Mutating a nanobody against a PepSY-like domain

The target is a PepSY-like domain-containing protein from Pontibacter sp. 172403-2.

Target sequence: MSVSFTSCQGEDVAPQDVPSVVTNTLMSAFPNATDLDWEKKNGSYEADFDIDTVDYEALLDASGKMLQVKHEITEVQLPETVKNTISQNYKDTRIDDAEMVEKGSDKYYQVELESSGPDQKLVFSADGVVQTDISYWD

Starting nanobody, numbered sequentially along the chain: EVQLVESGGGLVQAGESLRLSCAASGSTSGISVVGWYRQPPGKQREGVAAILSAGTANYAESVKGRFAISKANAKNTVYLQMNSLRPEDTAVYYCKVIQGSDHYWGQGTQVTVSS

All structures, and all gains, losses and ties reported here, are computed rather than measured.

The first mutant combines Tyr59Gln in CDR2 with Ser101Asn in CDR3, and its predicted affinity is essentially unchanged. Binder Tyr59 makes a backbone hydrogen bond to target Asn32, which Gln59 only grazes, while Asn101 rests against target Ser63 just as the serine does. A backbone hydrogen bond appears between binder Ala54 and target Glu102. These small exchanges bring no net advantage, and the starting design remains the incumbent, the best design so far.

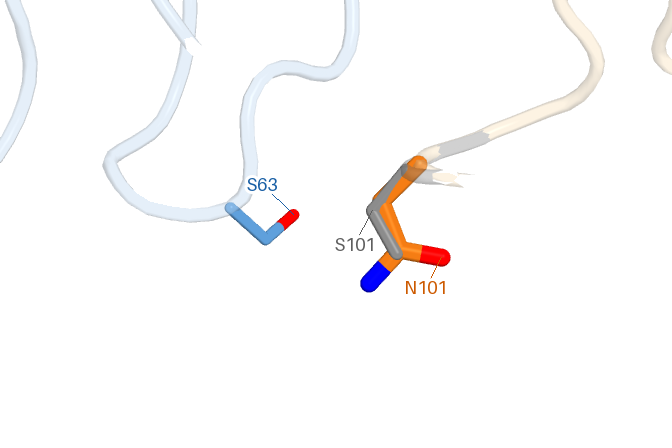
Ser101Asn beside target Ser63, with the old side chain in gray, the new one in orange and target residues in blue. Throughout, dashed lines are the polar contacts of just the one model drawn; the discussion ignores those that don't recur across predictions.

With Ala54Ser and Gly55Ser, both in CDR2, computed binding goes down. In the incumbent, Ala54 packs against target Glu102, Ser105 and Lys107, and Gly55 brushes Glu102. The mutant has no reliable predicted pose, so its contacts cannot be read. Added hydroxyl groups may be costly to bury here, but the two mutations cannot be judged separately, and neither is kept.

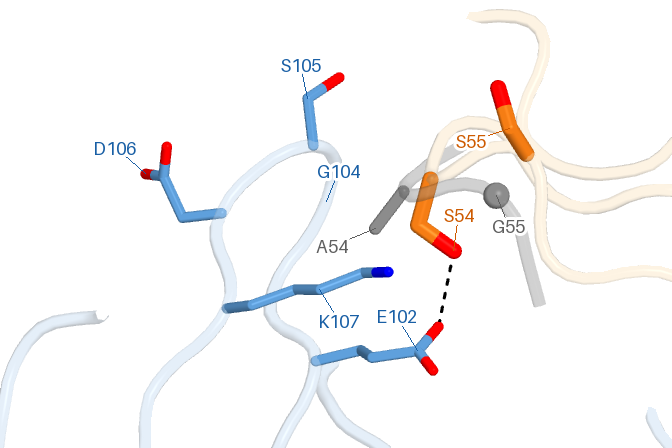
Ala54Ser and Gly55Ser near target Glu102, Ser105 and Lys107.

The CDR2 pair Thr56Met and Asn58Tyr underperforms in silico. Binder Thr56 hydrogen-bonds to target Glu102, while Asn58 bonds to the backbone of target Ala29 and packs against Phe30. Methionine lacks the threonine hydroxyl, and tyrosine is much longer than asparagine, so either could disrupt a short polar link. The model cannot place this mutant with confidence, and the incumbent stands.

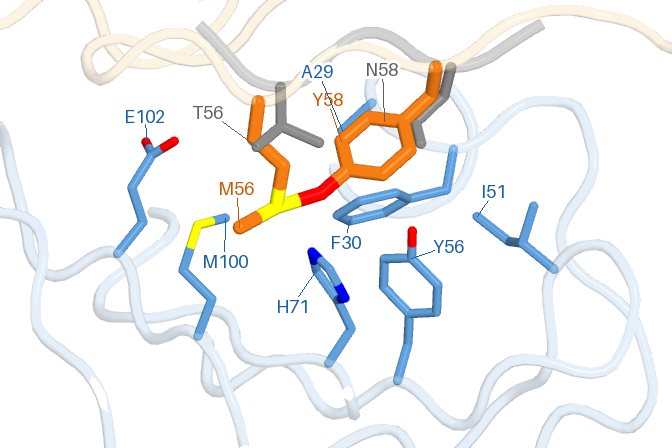
Thr56Met and Asn58Tyr with target Ala29, Phe30 and Glu102 among the surrounding residues.

Ala57Phe, also in CDR2, comes out ahead in the prediction. Neither the alanine nor the phenylalanine makes a lasting contact with the target. Elsewhere, framework Tyr37 shifts its hydrogen bond to the backbone of target Ser28, and binder Ala54 gains the backbone bond to Glu102 already seen in the neutral first mutant. The contacts therefore do not clearly explain the gain, although the ring might steady the loop. This mutant becomes the incumbent.

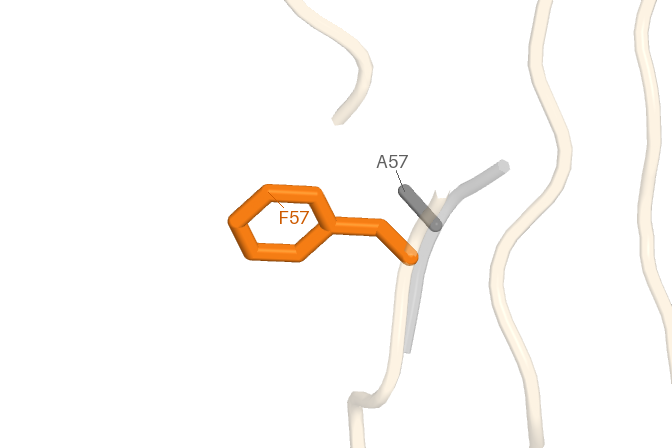
Ala57Phe, with no target residue near enough to be shown.

A mutant carrying Gly30Ser in CDR1 and Ser53Leu in CDR2 is much less likely to bind, by the model. Binder Gly30 has no stable target contact, whereas Ser53 hydrogen-bonds to the backbone of target Gly104. Leucine cannot make that side-chain bond, and replacing a glycine can restrict the shapes a loop adopts. With no dependable pose to inspect, either could be responsible, and both are dropped.

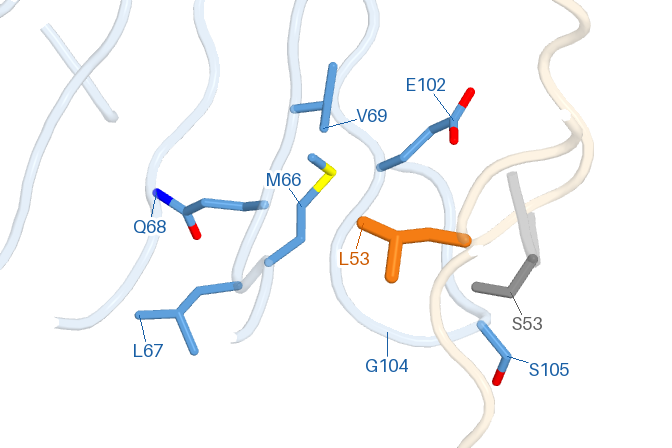
Ser53Leu near target Met66, Val69, Glu102 and Gly104.

Ser53Phe together with Gly55His, both in CDR2, increases predicted affinity greatly. Phe53 gives up the serine's bond to Gly104 and instead lies across target Met66, Gln68, Val69, Glu102 and Gly104. Where Gly55 only skimmed Glu102, His55 makes a backbone hydrogen bond to it and packs against both Glu102 and Lys107, contacts that binder Ala54 relinquishes. Binder Leu52 also gains packing with target Ala29 and Met66, and Thr56 with Val69.

Flat rings can cover both nonpolar side chains and the carbon stems of glutamate and lysine, which plausibly suits this stretch of target strands and loops. The gain belongs to the pair, and both mutations are carried forward.

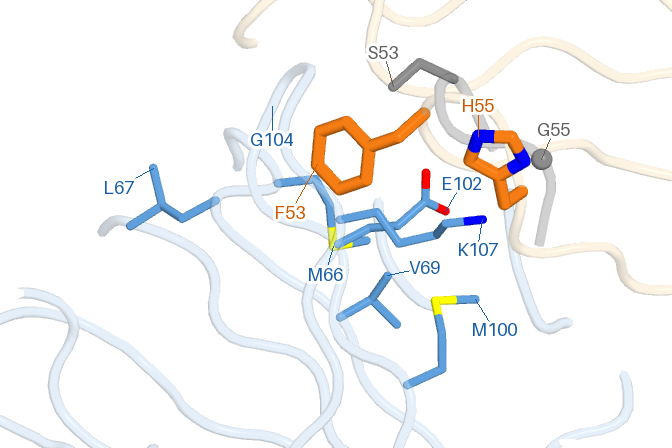
Ser53Phe and Gly55His with target Met66, Val69, Glu102, Gly104 and Lys107.

Next, Asn58Trp in CDR2 is paired with Gly100Arg in CDR3, and the mutant falls behind in the prediction. Trp58 keeps the bond to the backbone of target Ala29 and packs on Ala29, Phe30 and Pro31, but it loses the hydrogen bond that Asn58 makes to target Asn32 in the incumbent. Arg100, like the glycine, only skirts the target loop around Gly64 and Lys65. Meanwhile binder Tyr37 loses its packing on Ser28, and Leu52 loses Ala29 and Met66. The bulky indole may win local contact at its neighbors' expense, though the arginine could also contribute. Neither is retained.

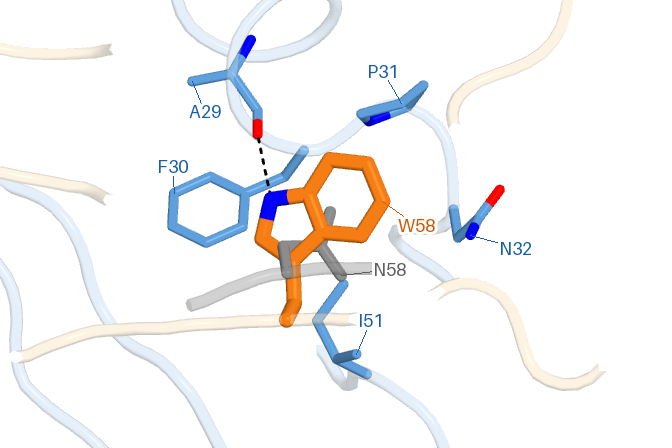
Asn58Trp beside target Ala29, Phe30, Pro31 and Asn32.

Computed binding drops sharply with Ser32Arg in CDR1 and Ala50Gly in CDR2. The original residues make only glancing contact, Ser32 with target Met66 and Ala50 with target Ala29, and the mutant yields no trustworthy pose. A long charged side chain may not fit beside the methionine, or glycine may loosen the base of CDR2, but these remain conjectures. The incumbent is unchanged.

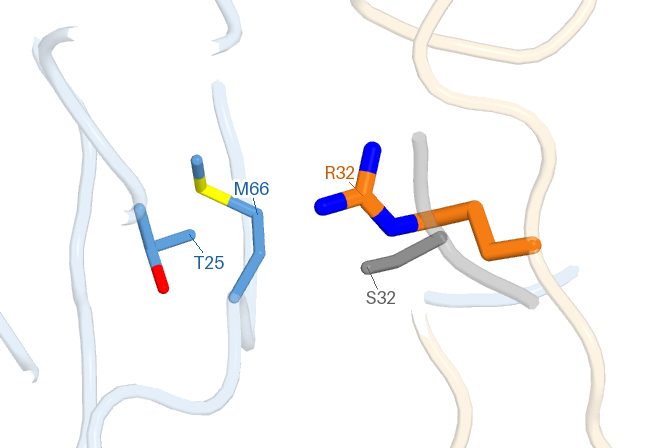
Ser32Arg near target Thr25 and Met66, with the mutant laid onto the incumbent's pose.

The mutant with Thr28Ile in CDR1 and Leu52Ile in CDR2 outperforms the incumbent in silico. Binder position 28 has no persistent target contact before or after. Ile52 touches the same nonpolar residues as the leucine, target Ala29, Phe30, Met66 and Val69, and neighboring Phe53 now also reaches target Leu67. Isoleucine branches closer to the backbone, which may refine the fit to this patch, although a contribution from Ile28 cannot be excluded. Both pass into the new incumbent.

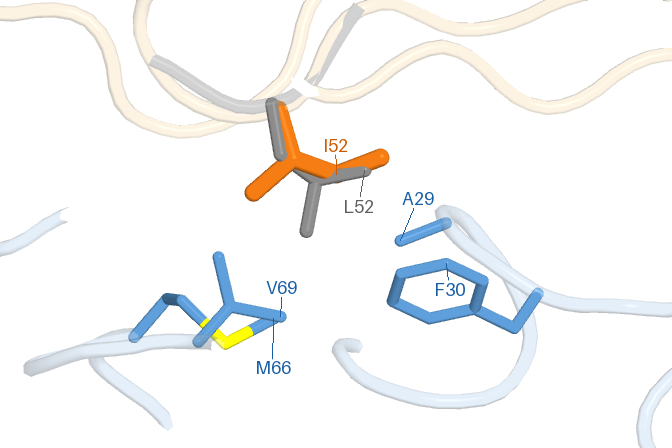
Leu52Ile among target Ala29, Phe30, Met66 and Val69.

Gly100Ala in CDR3 leaves computed binding about where it was. The glycine lies just within reach of target Gly64 and Lys65, and the added methyl group packs against Lys65. So small a contact at the rim of the interface apparently adds little, and Gly100 stays.

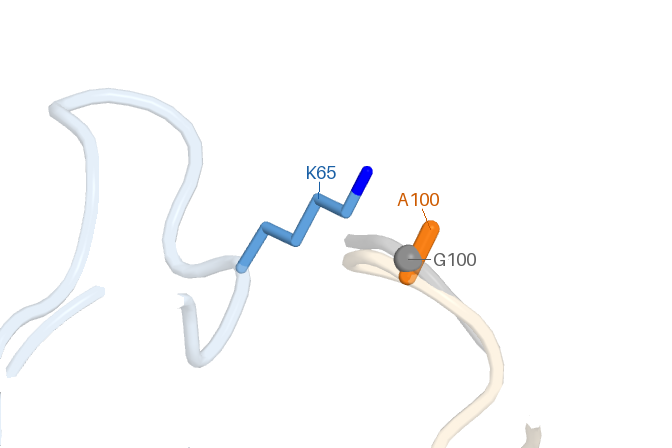
Gly100Ala next to target Lys65.

For Ala54Pro in CDR2, predicted affinity decreases steeply. Ala54 makes a backbone hydrogen bond to target Glu102; Pro54 loses it and packs on Ser105 instead. Binder Ile52 also parts from target Met66 and Val69. Proline has no amide hydrogen to donate and constrains the backbone, so it probably both removes the bond and pulls the loop off the nonpolar patch. The alanine is kept.

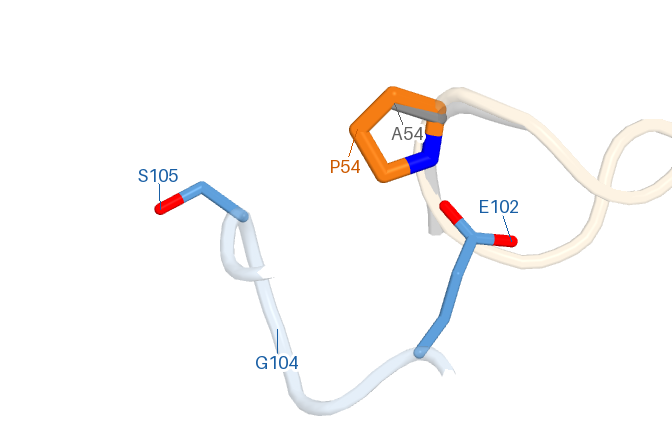
Ala54Pro near target Glu102, Gly104 and Ser105.

One position along, His55Pro is far less likely to bind, by the model. His55 provides a backbone bond to target Glu102 and packing against Glu102 and Lys107, and no convincing pose emerges without it. Proline removes both the imidazole ring and the backbone donor. Together with the previous mutant, this suggests that the loop's backbone must stay free to engage Glu102. His55 remains.

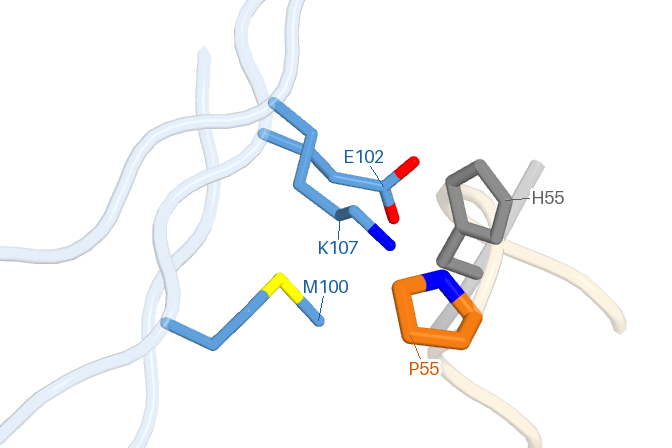
His55Pro near target Met100, Glu102 and Lys107, with the mutant laid onto the incumbent's pose.

Combining Phe57Asn in CDR2 with Lys96Glu in CDR3 puts the mutant far behind in the prediction. Phe57 only brushes target Tyr56, and Asn57 makes no steady contact. Glu96 hydrogen-bonds to target Ser28 as the lysine does, and binder Ala50 gains packing on Ala29, so the contacts do not account for the loss. Removing the ring that helped earlier may matter, as may placing a negative charge near a rather acidic target. Both mutations are discarded.

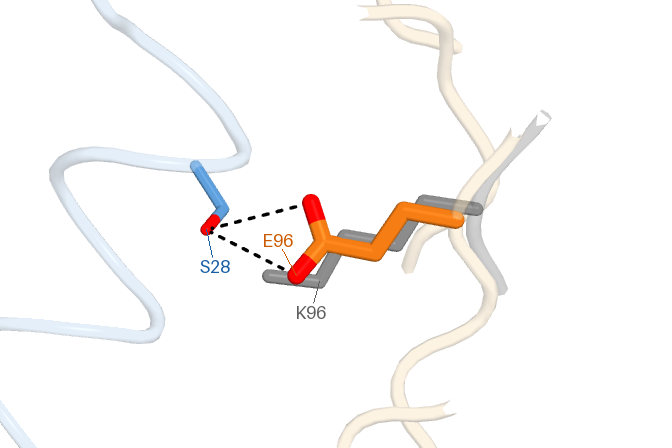
Lys96Glu beside target Ser28.

Ile52Tyr in CDR2 underperforms by a wide margin in silico. Tyr52 still packs on target Ala29 and Phe30 and adds a hydrogen bond to the Ala29 backbone, but it loses the isoleucine's contacts with Met66 and Val69. Binder Asn58 loses its own bond to that backbone, along with its packing on Phe30, and His103 in CDR3 shifts its packing from target Asn24 to Thr25. The tyrosine seems too long and polar for a site that accepts leucine or isoleucine, and its new bond may simply displace an existing one. Ile52 is retained.

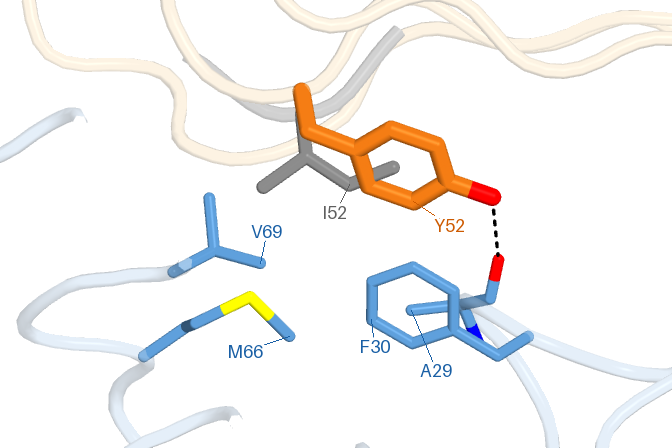
Ile52Tyr with target Ala29, Phe30, Met66 and Val69.

With Ser32Asp in CDR1 and Ile98Asn in CDR3, computed binding goes down markedly. Asp32 presses against target Met66, which the serine hardly reaches. Ile98 packs on Thr25 in the target's helix, whereas Asn98 hydrogen-bonds to Ser28 instead. Setting a charge against methionine and trading nonpolar packing for a polar bond could each be costly, since polar groups must shed water to make contact. The incumbent keeps its place.

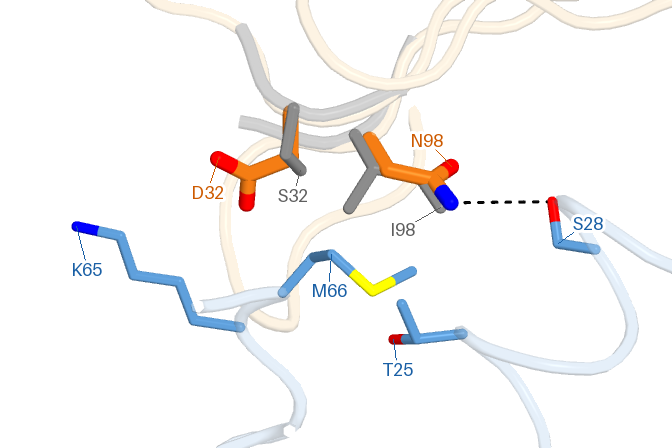
Ser32Asp and Ile98Asn near target Thr25, Ser28, Lys65 and Met66.

Phe53Asn in CDR2 lowers predicted affinity. Asn53 hydrogen-bonds to the backbones of target Met66 and Gly104 and still packs on Glu102 and Gly104, but it lacks the ring's packing across Met66, Leu67, Gln68 and Val69. Binder Ser32 and His55 gain bonds to the backbones of target Met66 and Ser105, respectively, and Ala54 packs on Ser105, while Ile52 loses Val69. This single mutation tests position 53 alone, and it suggests that broad aromatic packing is worth more here than added hydrogen bonds. Phe53 stays.

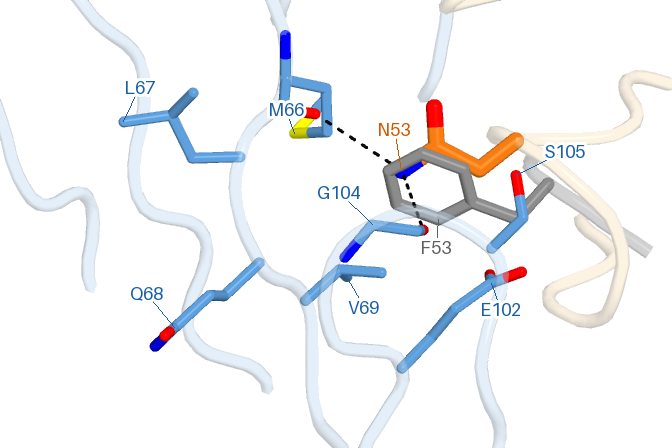
Phe53Asn near target Met66, Leu67, Gln68, Val69, Glu102 and Gly104.

The best design overall is thus the incumbent carrying Thr28Ile, Leu52Ile, Ser53Phe, Gly55His and Ala57Phe. It has a confidently modelled interface and is far more likely to bind than the starting nanobody, by the model.

Final sequence: EVQLVESGGGLVQAGESLRLSCAASGSISGISVVGWYRQPPGKQREGVAAIIFAHTFNYAESVKGRFAISKANAKNTVYLQMNSLRPEDTAVYYCKVIQGSDHYWGQGTQVTVSS

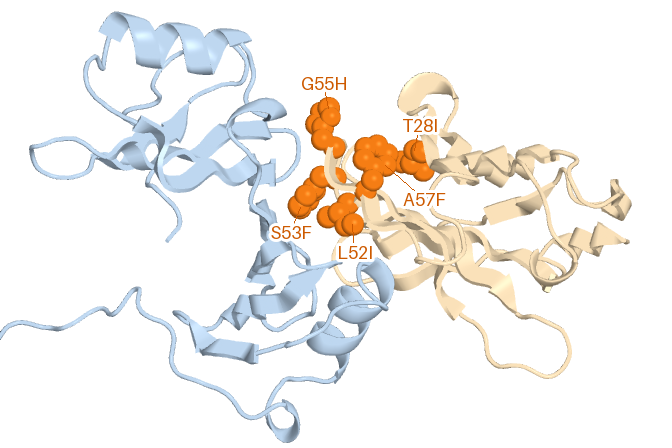
The final complex, with the target in pale blue, the binder in pale orange and the side chains that differ from the start as orange spheres.

Against this target, the predictions favor an interface carried mainly by CDR2. Binder position 52 needs a branched aliphatic side chain to meet target Ala29, Phe30, Met66 and Val69, and position 53 does best with an aromatic ring spanning Met66 to Val69. Ala54, His55 and Thr56 hold target Glu102 through backbone hydrogen bonds and the threonine hydroxyl, with the histidine also covering Lys107. Compact, polar Asn58 links to Ala29 and Asn32, and phenylalanine is favored at 57 despite making almost no contact. Binder Tyr37, Lys96, Ile98 and His103 support the interface along the target helix, and framework Lys64 forms a salt bridge with target Asp52, though none is tested alone.

The predictions argue most directly against proline at binder positions 54 and 55, tyrosine at 52 and asparagine at 53. Bulky rings at 58, charges at 32, glutamate at 96 and asparagine at 98 are also suspect, but appear only in double mutants. Throughout, the model tends to favor preserving the nonpolar packing on target Met66 and Val69 over exchanging it for extra hydrogen bonds.